The target was the LpdD-like chaperone-like domain-containing protein from Clostridia.

Target sequence: MSANNTFFIKVGQDKYTIYAVVTVSGCGINVYIGGGEKPHIGTVAISQPRLSLKGDGNISCTTSVFNLLGHKDDYIAVPVAEDLCKKTNQTVVVSAGVHIENAAQEDIEKIKMLAEELNKKIAEKLSYS

Starting minibinder: GRSISLEELLEFLKEGYEIAKENFENGNIEYEDEDEEDDEEEIMEAIKMFKQAVELVAELAKQ

Co-folded model of the target and the binder:
Amino acid sequence: MSANNTFFIKVGQDKYTIYAVVTVSGCGINVYIGGGEKPHIGTVAISQPRLSLKGDGNISCTTSVFNLLGHKDDYIAVPVAEDLCKKTNQTVVVSAGVHIENAAQEDIEKIKMLAEELNKKIAEKLSYS
Amino acid sequence: GRSISLEELLEFLKEGYEIAKENFENGNIEYEDEDEEDDEEEIMEAIKMFKQAVELVAELAKQ
């Protein structure tokens, strides 16, 4: 399928709700991940595929990270970009902004777990036709 | 490792944003299959933030 498509996935509840808008095109995959108590934008990560340095034919990815406006959502954006890039062999851009007011370590850990869940759902949607 | 320029990143982001916006406007958003509501406001907010990402990266590229 070469048609451009967009899908929406949401996980979690209440202030721990996060969601993705995912767009697939001929150039690659664009993902916005937002949520928490109010959306923003903190990090953009881009992963590009290449053959593994071991020469074994497996796909490796090179990732660039841009933190914006002093926010740090790279703990969300980078793992998602790298995982989807490896699984799809396509360039993946992830823009992430999840805001929780006065976030403690516990909140960050919960958001990480939810981001992993969200990513699994994104990968499943991308893998099948 | 850091071969992509901000201008290249900007073009990728712009394309993703424009496609998402067009699909939203045309009613062509695919939802997860668990009877998720078609919450247009949540998607509109997501698309608005996507546009903001484009704008912020565009500003960085000018610096």

Nothing was tested at the bench: all structures and effects on binding are a model's predictions.

The first design, G16A+E42L, was predicted to bind more strongly than the start and became the incumbent. In the binder's first helix, Ala16 settled against target Asn30, which glycine had only grazed. In the second, Leu42 gave up glutamate's salt bridge to target Lys10 and lay against target Phe8 and Tyr19. Leucine plausibly suited that aromatic patch, though either mutation could have supplied the gain.

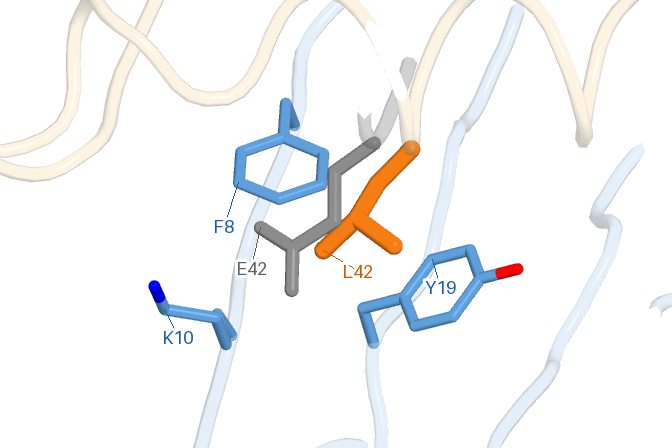
E42L beside target Phe8, Lys10 and Tyr19, with the old side chain gray, the new one orange and target residues blue. The close-ups each come from a single predicted structure, whose polar contacts are dashed; the text goes by what most predictions agree on, which may be fewer bonds.

With E15Q+E36D, the modelled complex was about as stable as before, and the incumbent stayed. Binder Gln15, like the glutamate it replaced, only brushed target Ser25 and Cys27. In the binder's central loop, Asp36 formed a new salt bridge to target Lys10, with no evident net benefit.

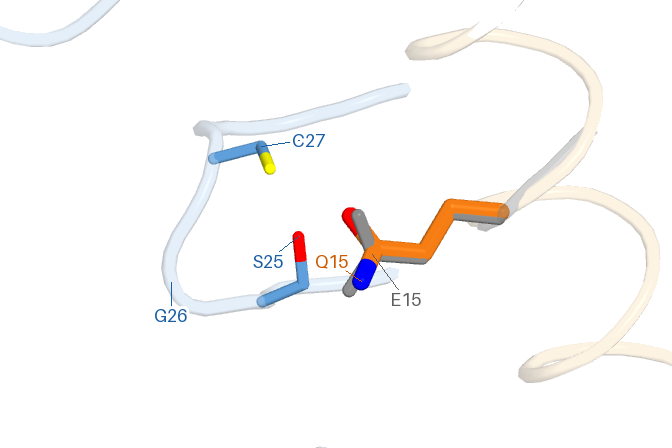
E15Q near target Ser25, Gly26 and Cys27.

For I19N+E45Y+A46M, predicted binding worsened sharply. Binder Asn19 traded isoleucine's contacts with target Asn4, Thr23 and Ser25 for a hydrogen bond to Asn4. In the second helix, Tyr45 hydrogen-bonded to the backbone of target Pro39, while Met46 reached beyond target Val21 and Tyr32 to Phe8, Tyr19 and Ala20. Lost nonpolar cover at 19 or crowding at 46 may have outweighed these additions.

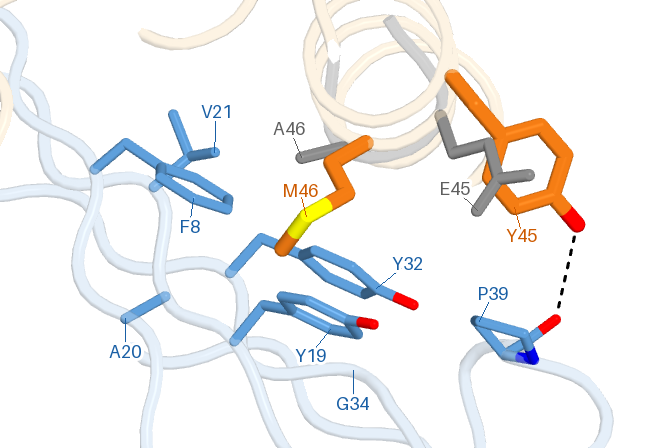
A46M and E45Y among target Phe8, Tyr19, Val21, Tyr32 and Pro39.

E30R+E45W yielded a binder expected to grip less firmly than the incumbent. Binder Arg30 kept the loop's backbone hydrogen bonds to target Thr6 and Phe8, but replaced glutamate's salt bridge to target Lys125 with a like charge, possibly a repulsive one. Binder Trp45 touched target Pro39 as glutamate had, finding no new partner for its ring.

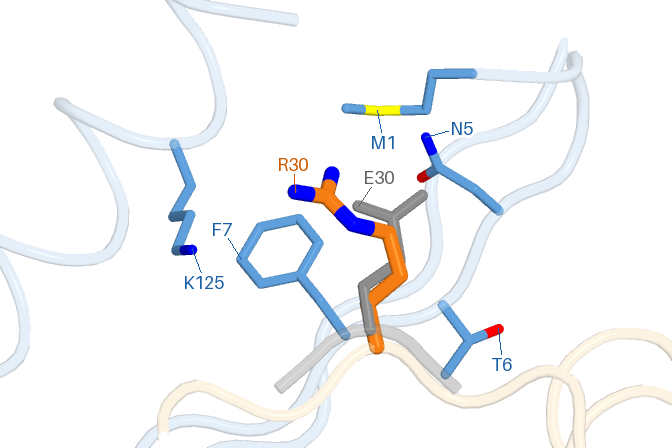
E30R beside target Thr6, Phe7 and Lys125.

The I4V+A53S variant was predicted to bind less strongly than the incumbent. Near the binder's N-terminus, Val4 retained target Gln48, added Ile46 and made a backbone hydrogen bond to Ser64. Ser53, in the second helix, drew closer to target Ile41. These gains did not explain the loss, although serine generally supports a helix less well than alanine.

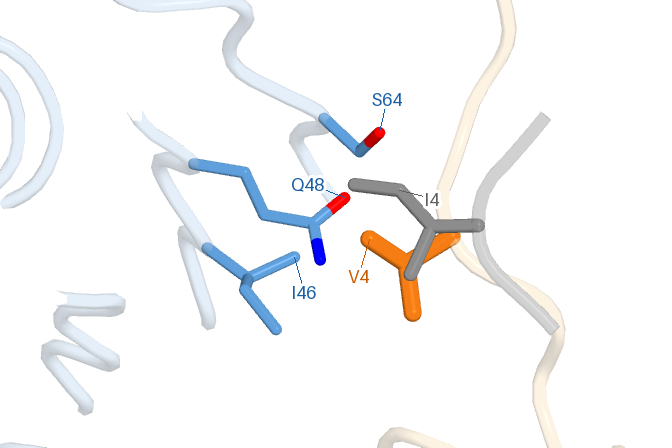
I4V near target Ile46, Gln48 and Ser64.

Adding L6V+A46P+Q52Y made the computed complex less stable. Binder Val6 lost leucine's light touch on target Phe66, and Tyr52 stayed as marginal to target Ile41 as glutamine had been. Binder Pro46 added target Tyr19 to alanine's partners, but proline lacks a backbone hydrogen-bond donor and may have strained the second helix.

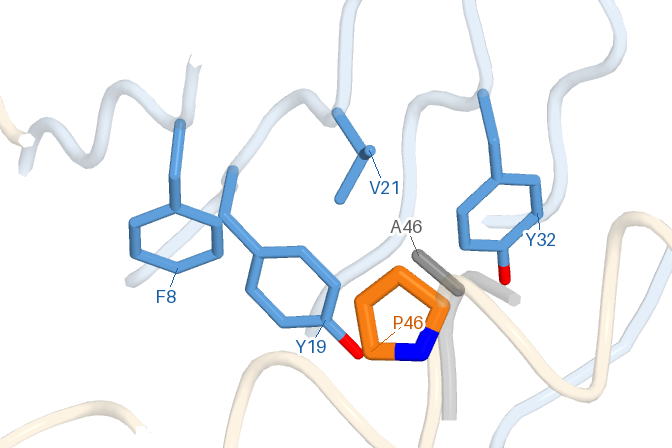
A46P facing target Phe8, Tyr19, Val21 and Tyr32.

With I29L+E45Q, predicted binding worsened. In the binder's loop, Leu29 extended from target Thr6 to Phe7 and Phe8, while neighboring Tyr31 lost its hold on Phe8. Binder Gln45 rested more loosely against target Pro39 than glutamate had. Either the rearranged loop or that looser contact could have been responsible.

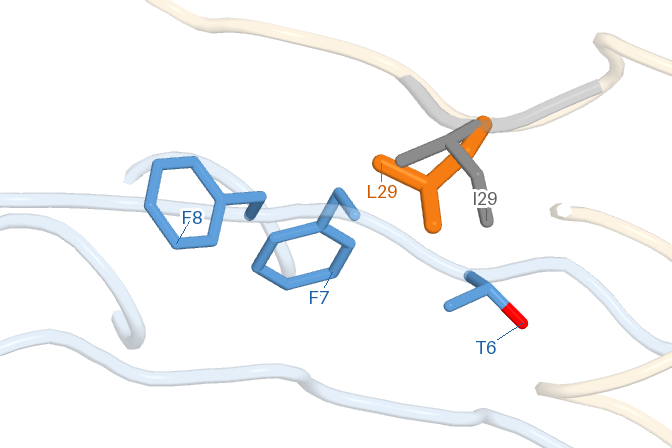
I29L along target Thr6, Phe7 and Phe8.

E30I+A46G gave a binder predicted to grip more firmly, and it became the incumbent. Binder Ile30 kept the backbone pairing and lay against target Asn5 and Phe7; its branched side chain favors strand geometry, and the salt bridge to target Lys125 proved dispensable. Binder Gly46 only skimmed target Tyr19, Val21 and Tyr32, perhaps letting the helix settle, since binder Phe50 now reached target Thr23. Neither mutation was tried alone.

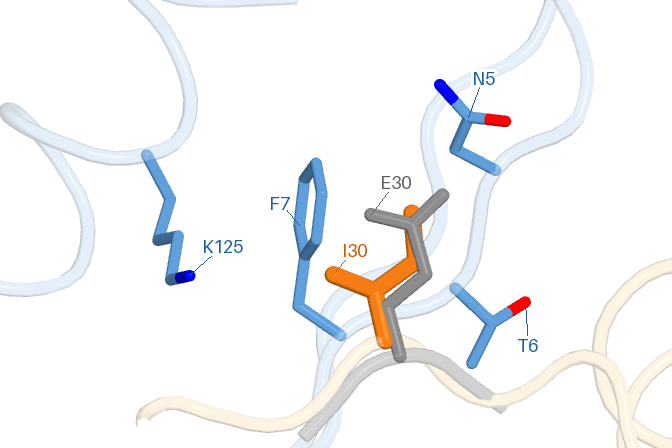
E30I beside target Asn5, Thr6, Phe7 and Lys125.

The I4N+L9M+G46L variant was modelled as binding far less strongly than the new incumbent. Binder Asn4 lost its contact and backbone hydrogen bond with target Gln48. In the first helix, Met9 left target Val93 and spread over Val44, Ala45, Ile46 and Phe66. Binder Leu46 pressed into target Phe8, Tyr19, Val21 and Tyr32, and binder Glu45 lost its hydrogen bond to Tyr19, again suggesting crowding.

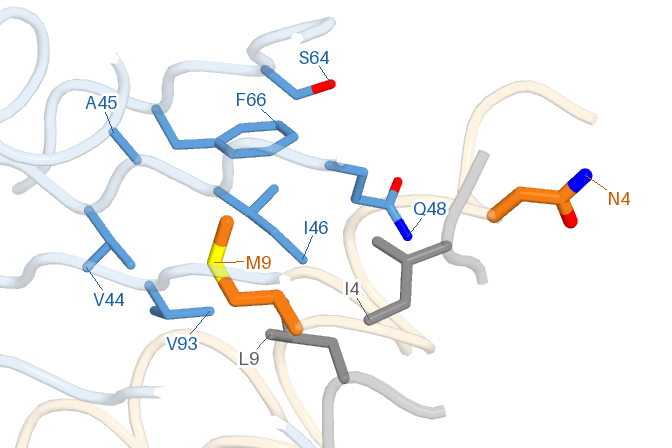
L9M and I4N near target Val44, Ile46, Gln48, Phe66 and Val93.

After N28V+D39S, both in the binder's central loop, the complex was predicted to be about as stable as before, so neither was kept. Binder Val28 remained peripheral to target Thr6. Binder Ser39 still touched target Phe8 but lost aspartate's salt bridge to Lys10, which apparently contributed little.

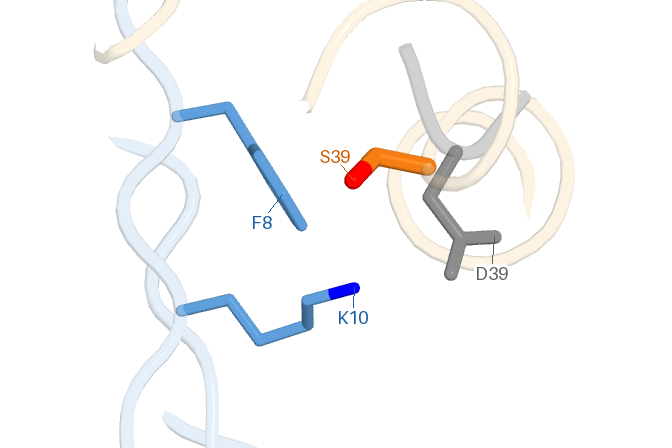
D39S beside target Phe8 and Lys10.

For S3L+F50T+Q52K, predicted binding improved, and all three mutations were carried forward. Binder Leu3 found target Thr62, whereas serine had merely grazed Gln48. Binder Lys52 leaned on target Ile41, probably through its aliphatic stem. Binder Thr50 surrendered most of phenylalanine's contact with target Val21, Thr23, Asn30 and Tyr32. The smaller residue may have eased the fit, or its companions may have compensated for it.

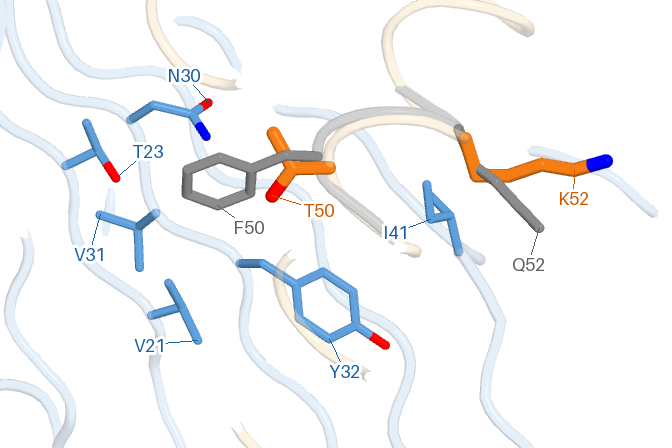
F50T and Q52K near target Val21, Thr23, Asn30, Tyr32 and Ile41.

L6Y+N23V produced a binder expected to hold less firmly than the incumbent. Binder Tyr6 met target Phe66 just as leucine had. Val23, also in the first helix, still touched target Thr6 but could not make asparagine's hydrogen bonds to that residue and to the backbone of target Asn4, a likely cost.

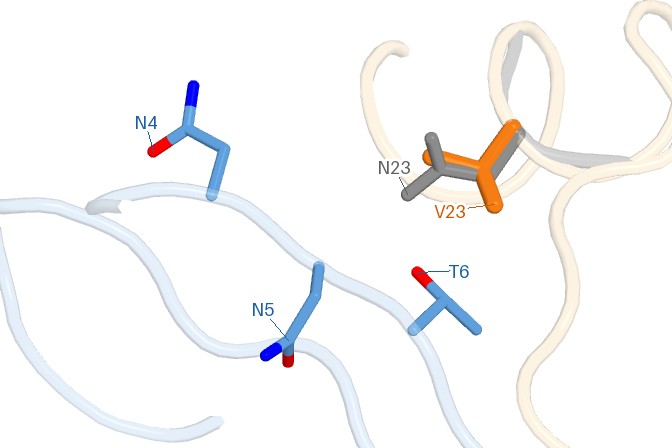
N23V beside target Asn4, Asn5 and Thr6.

The F12H+L13S+G46F variant was predicted to bind far less strongly. Binder Phe12 had covered target Cys27 through Asn30 and Val93; the more polar histidine retained only Cys27. Binder Ser13, like leucine, stayed on the fringe of target Asn30 and Val93. Binder Phe46 pushed against target Tyr19, Val21, Tyr32, Gly34 and Pro39. Both the uncovered patch and renewed bulk at 46 were plausible causes.

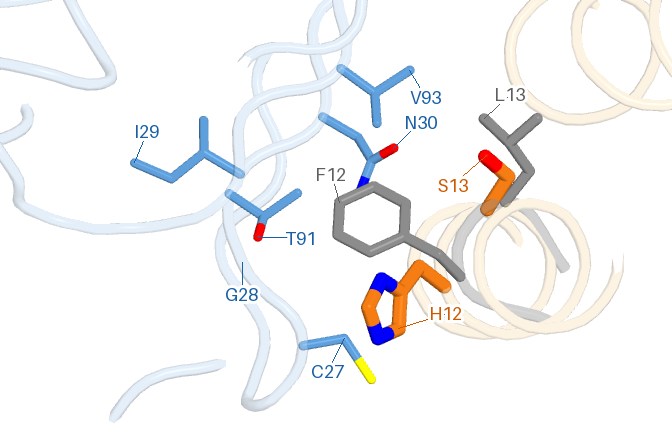
F12H and L13S near target Cys27, Gly28, Ile29, Asn30 and Val93.

With I43A+V57M in the second helix, the computed complex was about as stable as the incumbent's, and the pair was dropped. Binder Ala43 still reached target Phe8, and Met57 met target Phe66 where valine had no lasting partner. Both changes may have been minor, or they may have cancelled.

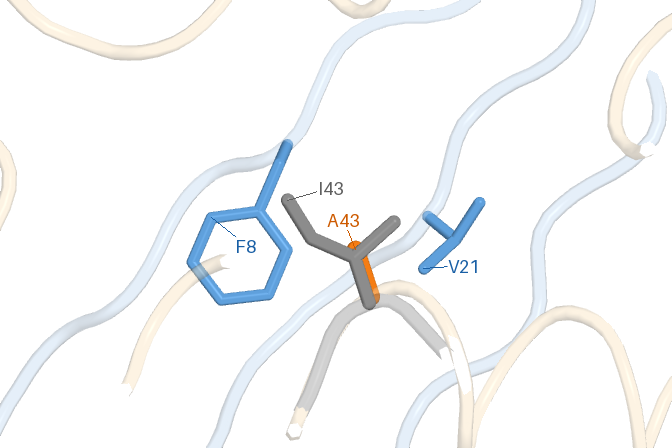
I43A near target Phe8 and Val21.

For I29L+L42T, predicted binding worsened. Binder Leu29 touched target Thr6 as before, and Thr42 kept target Phe8 and Tyr19, so the contacts offered little explanation. Threonine presents less nonpolar surface to those rings, but I29L had also appeared in an earlier losing design and could have shared the blame.

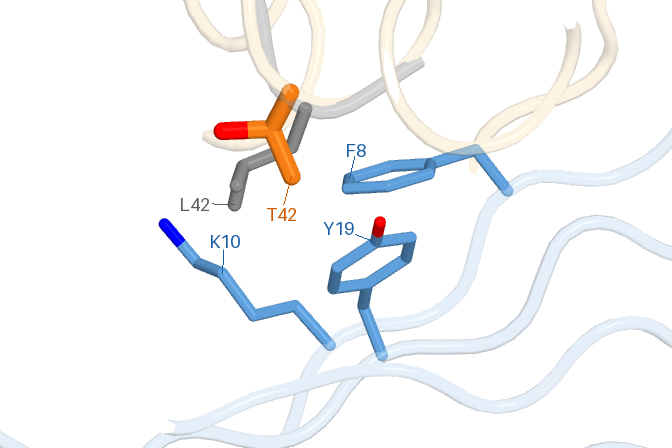
L42T beside target Phe8, Lys10 and Tyr19.

I29V+K48M gave a binder predicted to grip about as firmly as the incumbent, which was retained. Binder Val29 preserved the contact with target Thr6, and position 48 had no lasting target partner as lysine or methionine. Valine shares isoleucine's branching near the backbone, which might explain why it was tolerated while both Leu29 designs fared worse.

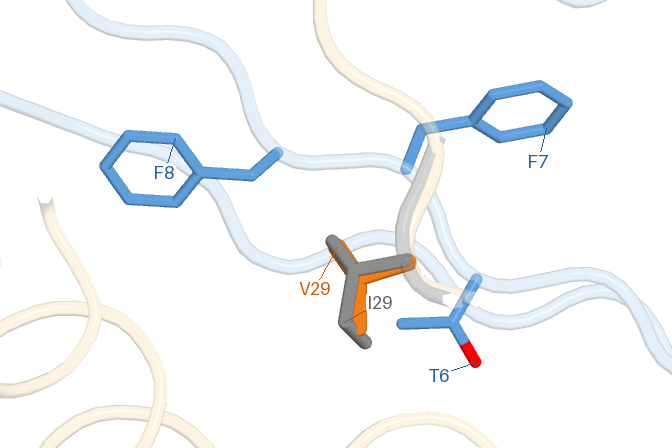
I29V along target Thr6, Phe7 and Phe8.

The best design combined S3L+G16A+E30I+E42L+A46G+F50T+Q52K. It was predicted to bind far better than the start, with a confidently modelled interface.

Final sequence: GRLISLEELLEFLKEAYEIAKENFENGNIIYEDEDEEDDEELIMEGIKMTKKAVELVAELAKQ

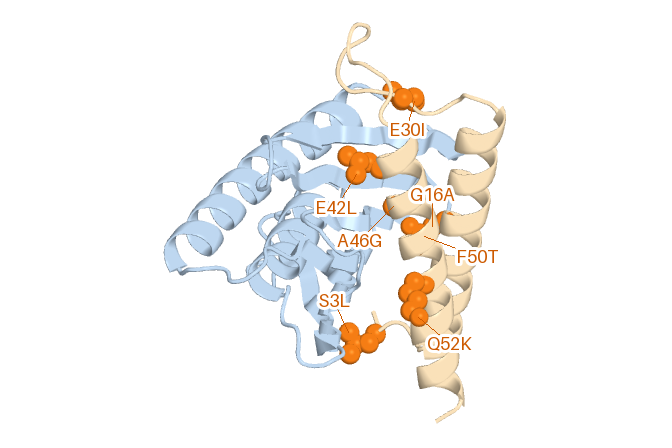
The final complex, with the target pale blue, the binder pale orange and side chains that differ from the start as orange spheres.

Although mutations were never tried singly, the predictions favored largely nonpolar cover of the target's strands. In the binder's first helix, that meant Leu9 against target Ile46 and Val93, aromatic Phe12 over target Cys27 through Asn30, small Ala16 at target Asn30 and Ile19 by target Thr23, with polar Asn23 hydrogen-bonding to target Asn4 and Thr6. Binder Leu3 and Ile4 covered target Thr62 and Gln48. The central loop did best with isoleucine or valine at 29 and isoleucine at 30, whose backbone paired with target Thr6 and Phe8. In the second helix, the favored arrangement put Leu42 on target Phe8 and Tyr19, Glu45 and Met49 by target Pro39, glycine at 46, threonine at 50 and Lys52 on target Ile41.

Salt bridges to target Lys10 and Lys125 appeared expendable. The predictions argued most consistently against bulk at binder position 46, present in every large loss. More tentatively, they disfavored proline there, leucine at 29, arginine at 30, polar replacements at 4, 12, 19 or 42, and the loss of Asn23 or Glu45.